Interviewer: A glutamate on a helix near the end of the target chain lies against both CDR1 and CDR2 of the starting nanobody. The target is the UPF0235 protein NE0395, from Betaproteobacteria.

Its sequence is: MSWYSFGNDRSLLILKLYVQPGARQTEAVGICGEELKIKLAALPVDGKANRALTEFLAKRFNVPRKNITLKRGEQSRHKVVEVCQSSNGPEVLFSEMRAE

The nanobody starts as: EVQLVESGGGLVQPGGSLRLSCAASGRTFQIITMAWYRQAPGKGRELVAGISISDRIKYADSVKGRFTISRDNAKNTLYLQMNSLRPEDTAVYYCAAKVVYYIPIDHPPNNVYFYWGQGTLVTVSS

Folding the sequences together gives this model.
């Protein structure tokens, strides 16, 4: 059971997210059950939160917003999102490791 | 909380091979990325090779074609196969990992952490 999975090939990535709006900056913060918890820098209203989430994911996965589909949870913090045709994996949701 | 333990270092002649291991242990976590870094005397720590949770791999230019990074997900163990070793590969090799912990839904702090191992010495010398 995982917060992410790939479809039949690696062109489809499915994310299970718990999204908490109202943060100062958007960041992944931990795994809750089968969901990745994301604090989201957006006002805590569904329309703005959903747009901010889609923009964040599109940027991290380097795809157009049309390749990000909110499949479930438009009115809920518990969301299922599909990412299509990204060459990036789920690790891009976390900050890069710094070299010293 | 997470502990990284490297092993497999030692003294080897130029042209030789070594295989480094790094075992990750601790409470329930998921590894986002793991990497090998090295630090030669008097120099900064540099990335040697890294591997992500989705098996994306990168290498430093100086080791491409000679070193191979891999992992065993069941054992949370990272490997570095080092072939055709050169004197300039002499360094302390460090395992590093970015991990994310399982948390209660209402837990406020960020639970993404970066850990270093204590290092294993590789000496390439006649």
């Amino acid at each position: 059971m995982s917060w992410y999975s790939f479809g039949n090939d690696r062109s489809l990535l499915i994310l299970k997210l718990y999204v908490q709006p109202g943060a100062r900056q958007t960041e992944a913060v931990g795994i809750c059950g089968e969901e990745l918890k994301i604090k989201l820098a957006a006002l805590p209203v569904d329309g703005k939160a959903n747009r901010a989430l889609t923009e964040f994911l599109a940027k991290r996965f380097n795809v157009p917003r049309k390749n990000i589909t909110l499949k479930r949870g438009e009115q809920s913090r518990h969301k299922v999102v599909e990412v299509c045709q990204s060459s990036n994996g789920p690790e891009v949701l976390f900050s890069e490791m710094r070299a010293e | 909380e997470v502990q990284l333990v490297e092993s497999g270092g030692g003294l080897v002649q130029p042209g030789g091979s070594l295989r480094l291991s790094c075992a990750a242990s601790g409470r329930t976590f998921q590894i986002i990325t793991m990497a090998w870094y090295r630090q030669a005397p008097g120099k900064g720590r540099e990335l040697v090779a890294g591997i992500s949770i989705s098996d994306r791999i990168k290498y430093a230019d100086s080791v491409k074609g000679r070193f191979t990074i891999s992992r065993d997900n069941a054992k949370n163990t990272l490997y570095l196969q080092m072939n055709s070793l050169r004197p300039e590969d002499t360094a302390v090799y460090y395992c590093a990992a970015k991990v994310v912990y399982y948390i209660p839904i209402d837990h406020p702090p960020n639970n993404v952490y970066f850990y270093w191992g204590q290092g294993t010495l590789v000496t390439v010398s006649s």

How do the two fit together?

Designer: That glutamate is Glu91. Nearby, the binder's CDR3 pairs with the target strand carrying Val29 and Ile31 and covers target Phe94 and Met97. All structures and changes in binding here are computed, with no measurement to confirm them. Numbering runs sequentially along each chain, without an antibody scheme.

Interviewer: Each round is compared with the best design so far, the reference. What does Phe114Asp do?

Designer: Its predicted effect is positive, and it becomes the reference. In CDR3, Phe114 rests against target Met97. Aspartate keeps that contact and adds a hydrogen bond to the backbone of target Arg98, while binder Ala96 also meets Met97. A small hydrogen-bond acceptor may suit the target's tail better than a ring.

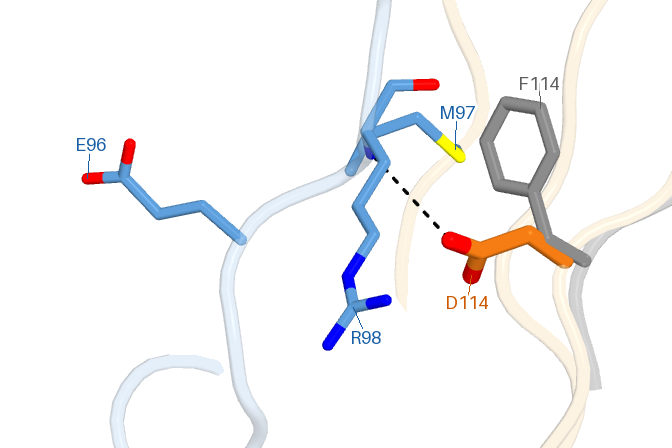
Phe114Asp, with the old side chain gray, the new one orange, and target Glu96, Met97 and Arg98 blue. These views use one predicted model apiece and draw its polar contacts as dashes; the text counts only contacts that most of the models share.

Interviewer: What about Lys98Arg/Asp114Asn?

Designer: The pair scores below the reference and is dropped. In CDR3, arginine keeps the lysine's hydrogen bond to the backbone of target Ser95 but loses contact with Phe94 and Glu96. Asn114 stays against target Met97 without the bond to the target's Arg98. Either loss could matter, as could removing the negative charge.

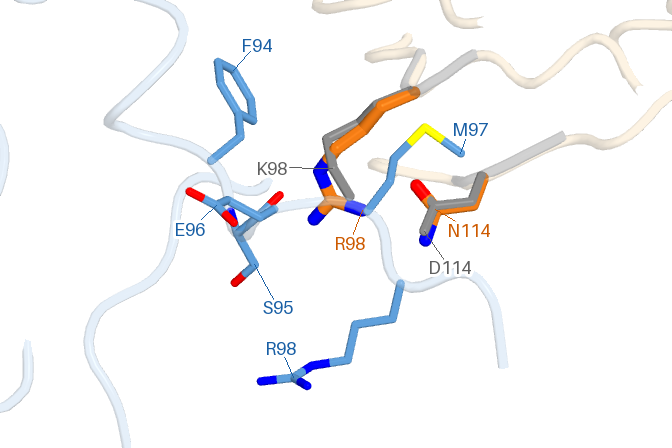
Lys98Arg/Asp114Asn beside the target stretch from Phe94 to Arg98.

Interviewer: How does Ile32Asn/Ile103Phe fare?

Designer: It is strongly disfavored by the calculation, so neither swap stays. In CDR1, Asn32 still meets target Glu91 and Phe94, but a polar amide is probably a poorer partner for that ring. In CDR3, Phe103 retains the backbone bond to target Ile31, while its packing shifts from Gly30 and Cys32 to Gly30, Ile31 and Lys37. The two effects cannot be separated.

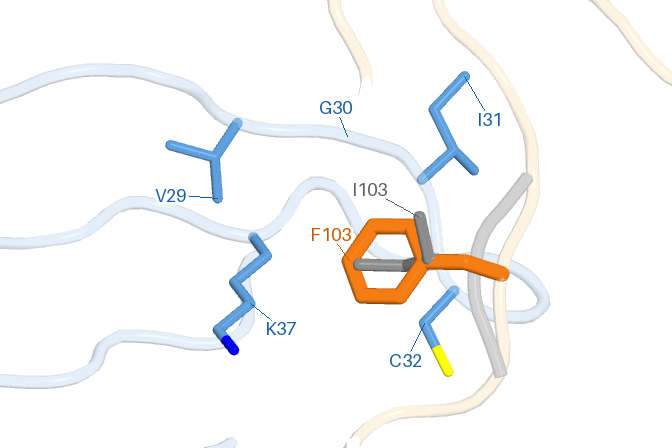
Ile103Phe with target Val29 through Cys32 and Lys37.

Interviewer: And Tyr101Leu/Asn111Gly?

Designer: This pair is expected to enhance affinity, and both swaps join Asp114 in the reference. Before and after, these CDR3 positions bond backbone to backbone with the target, 101 with Ile31 and 111 with Val29. Binder Asn110 loses its hydrogen bond to target Glu27 and its packing against Val29, so the contacts don't explain the gain. Glycine might let the loop bend with less strain.

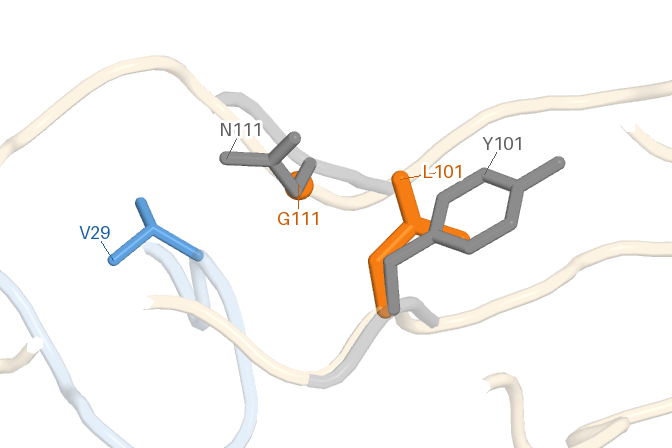
Tyr101Leu/Asn111Gly, shown with target Val29.

Interviewer: What happens with Pro109Glu?

Designer: Predicted binding is about the same, and the reference stands. This CDR3 proline only grazes target Val29, and glutamate finds no lasting partner. Neighboring Asn110 settles against Val29 again, without evident benefit.

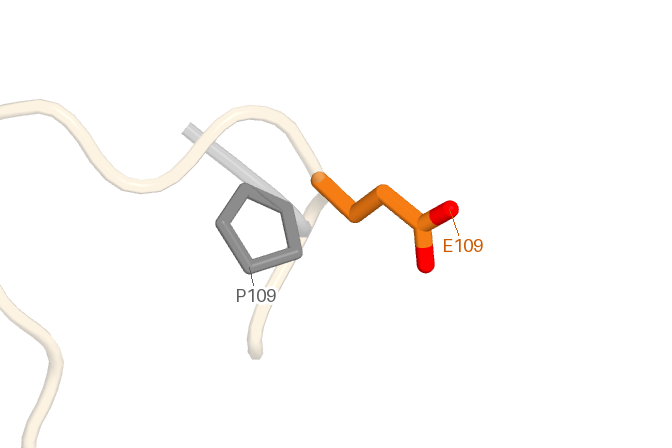
Pro109Glu, with no target residue near enough to draw.

Interviewer: Where does Arg56Gln/Val112Tyr land?

Designer: It is predicted to weaken binding and is set aside. In CDR2, Gln56 preserves the hydrogen bond to the backbone of target Ser87 but loses contact with Asn88. In CDR3, Val112 sits against target Val29 and Phe94, whereas tyrosine lies against Ala28 and Phe94 and forms a backbone bond with Val29. The larger ring may fit less well, though either swap could be responsible.

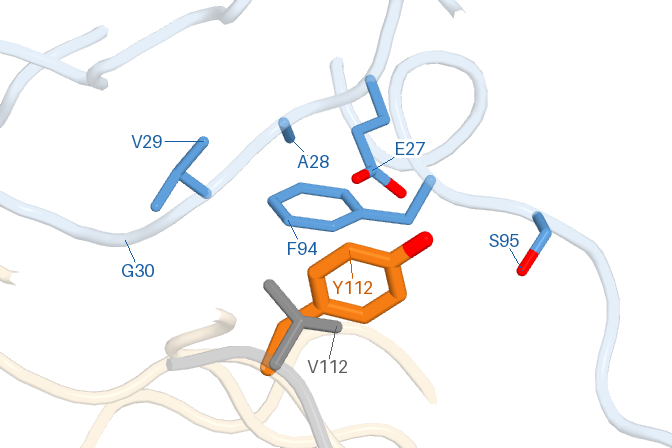
Val112Tyr among target Glu27 through Gly30, Phe94 and Ser95.

Interviewer: What does Asn110Ser change?

Designer: It scores level with the reference and isn't kept. The CDR3 asparagine skims target Glu27, Ala28 and Val29. Serine sits more firmly against Val29, while binder Arg56 loses contact with target Asn88, to little net effect.

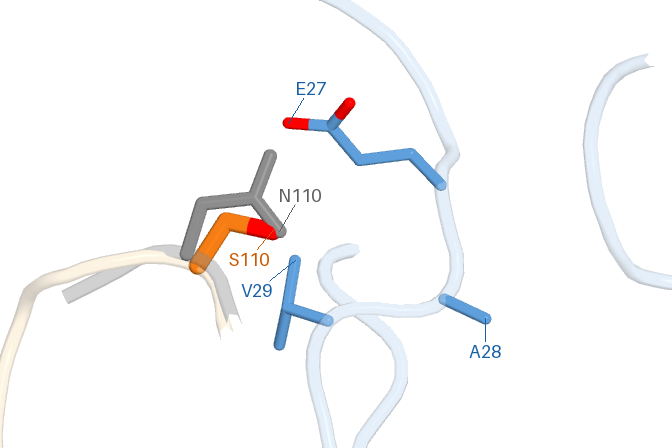
Asn110Ser next to target Glu27, Ala28 and Val29.

Interviewer: And Leu101Ile?

Designer: The predicted effect is neutral, so leucine stays. Both residues bond to target Ile31 through the main chain, which probably makes side-chain branching unimportant here.

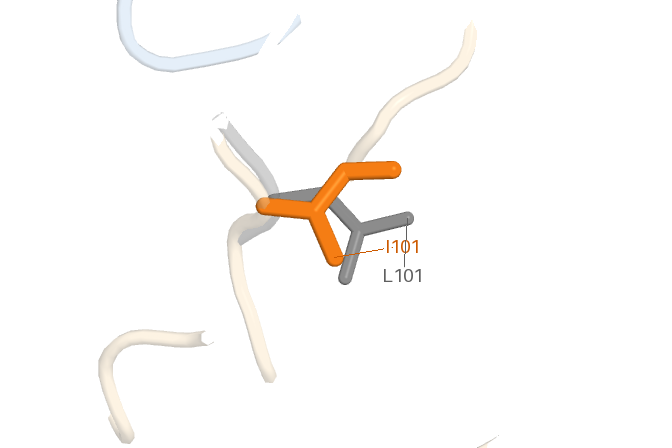
Leu101Ile, with no target residue within drawing distance.

Interviewer: What about its neighbor, with Tyr102Phe?

Designer: The calculation has no clear preference, and tyrosine remains. Either ring lies against target Ile31, suggesting that the hydroxyl is dispensable. Elsewhere, binder Arg56 gains a hydrogen bond to target Asn88.

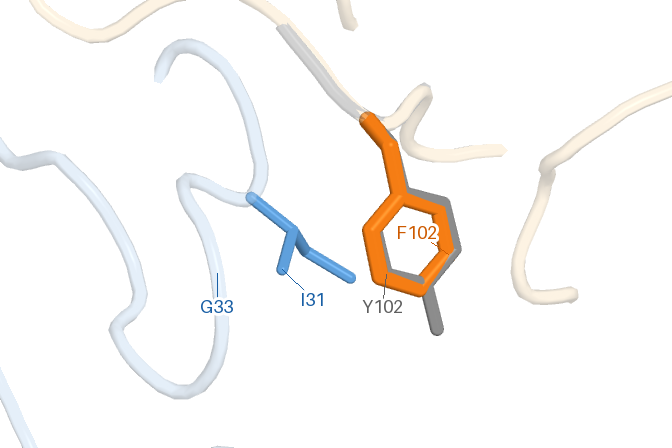
Tyr102Phe beside target Ile31 and Gly33.

Interviewer: How does Ser52Ile compare?

Designer: It is expected to reduce affinity, so serine stays. This CDR2 serine touches target Glu91 and hydrogen-bonds to it. Isoleucine keeps the contact but has no hydroxyl, and covering a carboxylate with hydrocarbon is likely costly. New contacts from binder Ile53 to Glu91 and binder Ile103 to target Val29 apparently don't compensate.

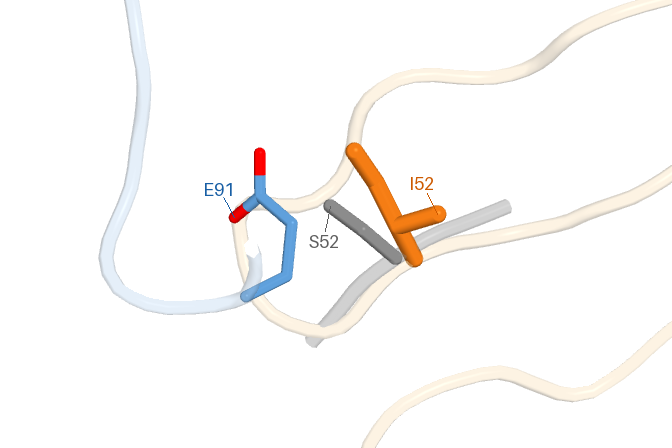
Ser52Ile facing target Glu91.

Interviewer: What comes of Ala97Phe/Pro109Leu?

Designer: Expected affinity hardly moves, and neither swap is carried forward. Both CDR3 positions remain peripheral despite the larger side chains, with 97 just brushing target Met97 and 109 brushing target Val29. Binder Asn110 gains contact with Val29, while binder Lys98 loses target Phe94.

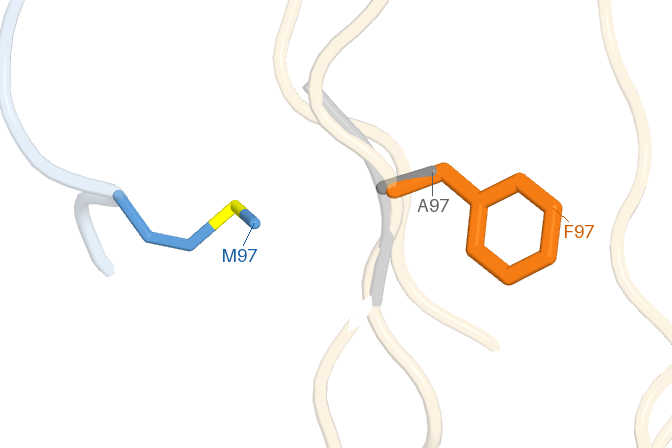
Ala97Phe near target Met97.

Interviewer: And Arg56Asn/Pro109Val?

Designer: It scores about even with the reference, which holds. Asn56 gives up arginine's contacts with target Ser87 and Asn88 and hydrogen-bonds to Glu91 instead, possibly a fair trade. Val109 loses proline's faint contact with target Val29, which binder Asn110 now rests against.

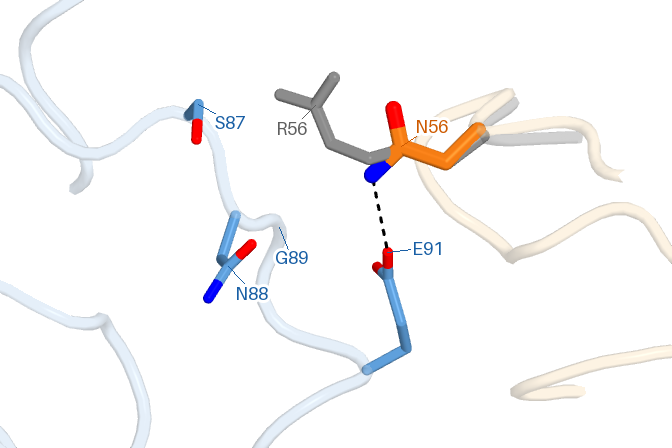
Arg56Asn with target Ser87, Asn88, Gly89 and Glu91.

Interviewer: What does Thr28Asn/Pro109Glu give?

Designer: It is favored by the calculation and becomes the reference. Position 28, in CDR1, has no stable target contact before or after, and Glu109 has none either. Binder Asn110 gains contact with target Val29, and binder Arg56 loses target Asn88. Pro109Glu alone is neutral on the same background, which points to Asn28 or the combination, but the contacts offer no reason.

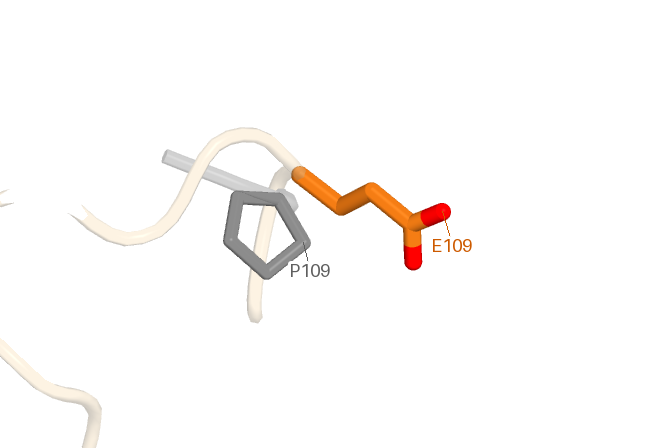
Pro109Glu, with no target residue close enough to appear.

Interviewer: How about Ile32Met/Val112Tyr?

Designer: It scores far below the reference and is discarded. Ile32 normally meets target Glu91 and Phe94, and Val112 meets target Val29 and Phe94. The variant cannot be placed reliably on the target, so its contacts are unknown. Crowding around Phe94 is plausible, but neither swap is isolated.

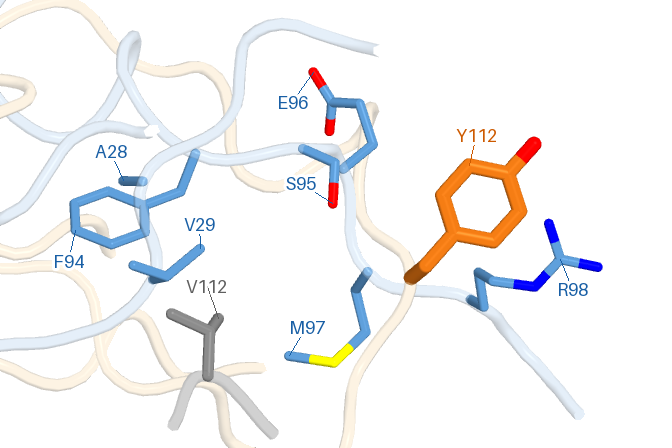
Val112Tyr, with the variant laid onto the earlier design's pose, near target Ala28, Val29 and Phe94 through Arg98.

Interviewer: What is the effect of Leu101Phe?

Designer: No real change in binding is predicted, and leucine is retained. The backbone bond to target Ile31 persists, and the ring adds no contact of its own. Binder Ser54 picks up a contact with target Pro90.

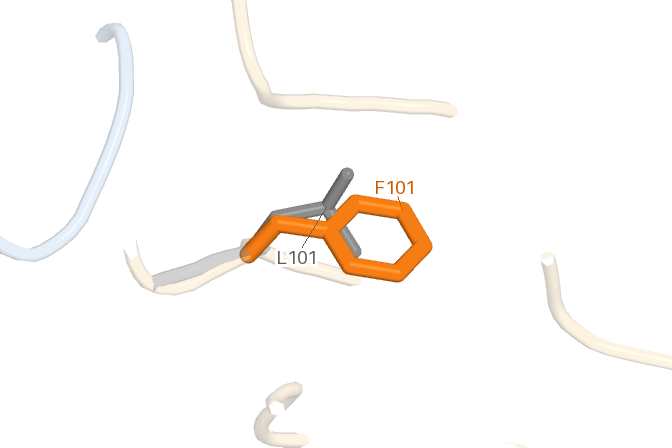
Leu101Phe, without any target residue in drawing range.

Interviewer: And Asn110Ser on this reference?

Designer: Its predicted effect is again neutral, so asparagine stays. Here both side chains lean on target Val29, and either small polar residue seems adequate.

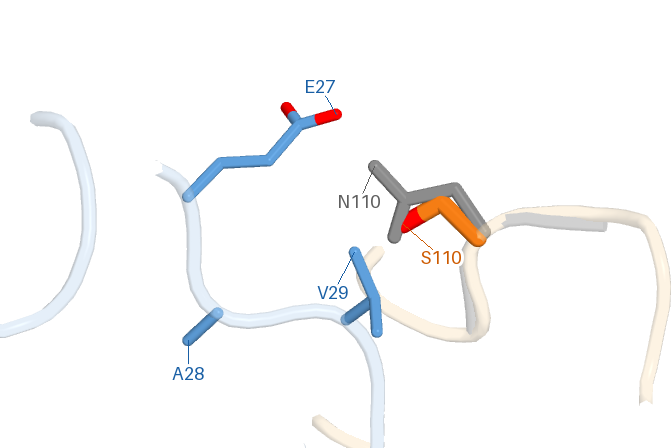
Asn110Ser alongside target Glu27, Ala28 and Val29.

Interviewer: What happens with Arg56Tyr/Ile105Asp?

Designer: It is predicted to weaken binding greatly and is not kept. In the reference, Arg56 bonds to the backbone of target Ser87 and forms a salt bridge with Glu91. Ile105, in CDR3, lies against target Tyr18 and Cys32, with a backbone hydrogen bond to Lys37. The variant has no trustworthy modelled placement. A charge on that nonpolar patch is a likely problem, though tyrosine at 56 may contribute.

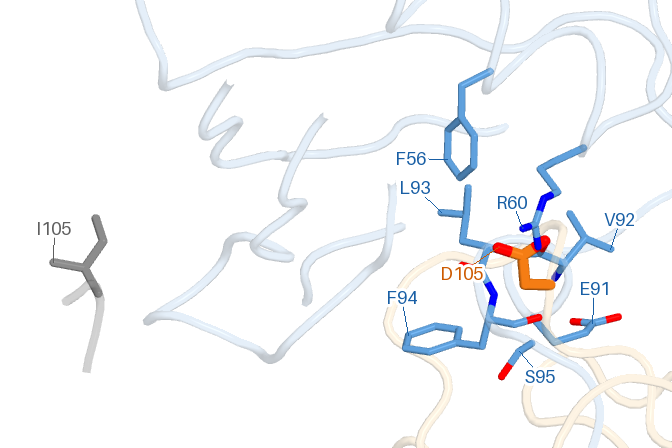
Ile105Asp, with the variant laid onto the earlier design's pose, shown with target Phe56, Arg60 and Glu91 through Ser95.

Interviewer: How does Thr33Asn/Leu101Tyr score?

Designer: About the same as the reference, which is unchanged. In CDR1, either residue at 33 makes only glancing contact with target Glu91 and Met97. Tyr101 keeps the backbone bond to target Ile31, while binder Lys98 loses its packing against target Ser95. The uneventful return of tyrosine hints that Gly111 matters more in the earlier pair, though it is never tested alone.

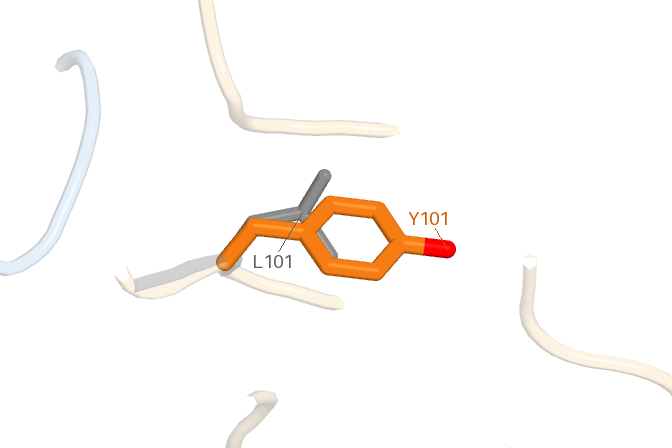
Leu101Tyr, with no target residue close enough to show.

Interviewer: Which design is best overall?

Designer: The one carrying Thr28Asn/Tyr101Leu/Pro109Glu/Asn111Gly/Phe114Asp. It scores far above the start, and its interface is predicted with confidence.

Its sequence is: EVQLVESGGGLVQPGGSLRLSCAASGRNFQIITMAWYRQAPGKGRELVAGISISDRIKYADSVKGRFTISRDNAKNTLYLQMNSLRPEDTAVYYCAAKVVLYIPIDHPENGVYDYWGQGTLVTVSS

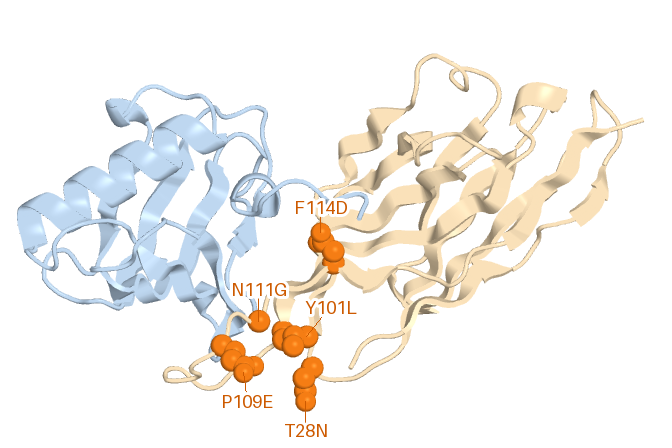
The whole final complex, with the target pale blue, the binder pale orange, and side chains that differ from the start as orange spheres.

Interviewer: So what does this target want from a binder?

Designer: The predictions favor polar partners around target Glu91: hydroxyls from binder Ser52 and Ser54, with Arg56 supplying a salt bridge. Ser52 has the most direct support, while asparagine appears tolerated at 56.

Along the target strand, they favor backbone pairing from binder positions 101, 103 and 111, with glycine at 111 in the best design. Position 101 accepts several aliphatic or aromatic side chains, and 102 takes tyrosine or phenylalanine. Branched nonpolar residues provide much of the packing: binder Ile32, Val100 and Val112 around target Phe94, and binder Ile103 and Ile105 against target Cys32.

At the target's tail, they favor binder Lys98 and Asp114 beside Met97. Aspartate is preferred to phenylalanine, although its hydrogen bond to target Arg98 is absent from the final model and may not be the whole reason.

The calculation disfavors isoleucine at 52, as well as the pairs that put polarity at 32, charge at 105, or aromatic bulk at 103 or 112. Those paired results warn against the combinations without establishing which swap carries the cost.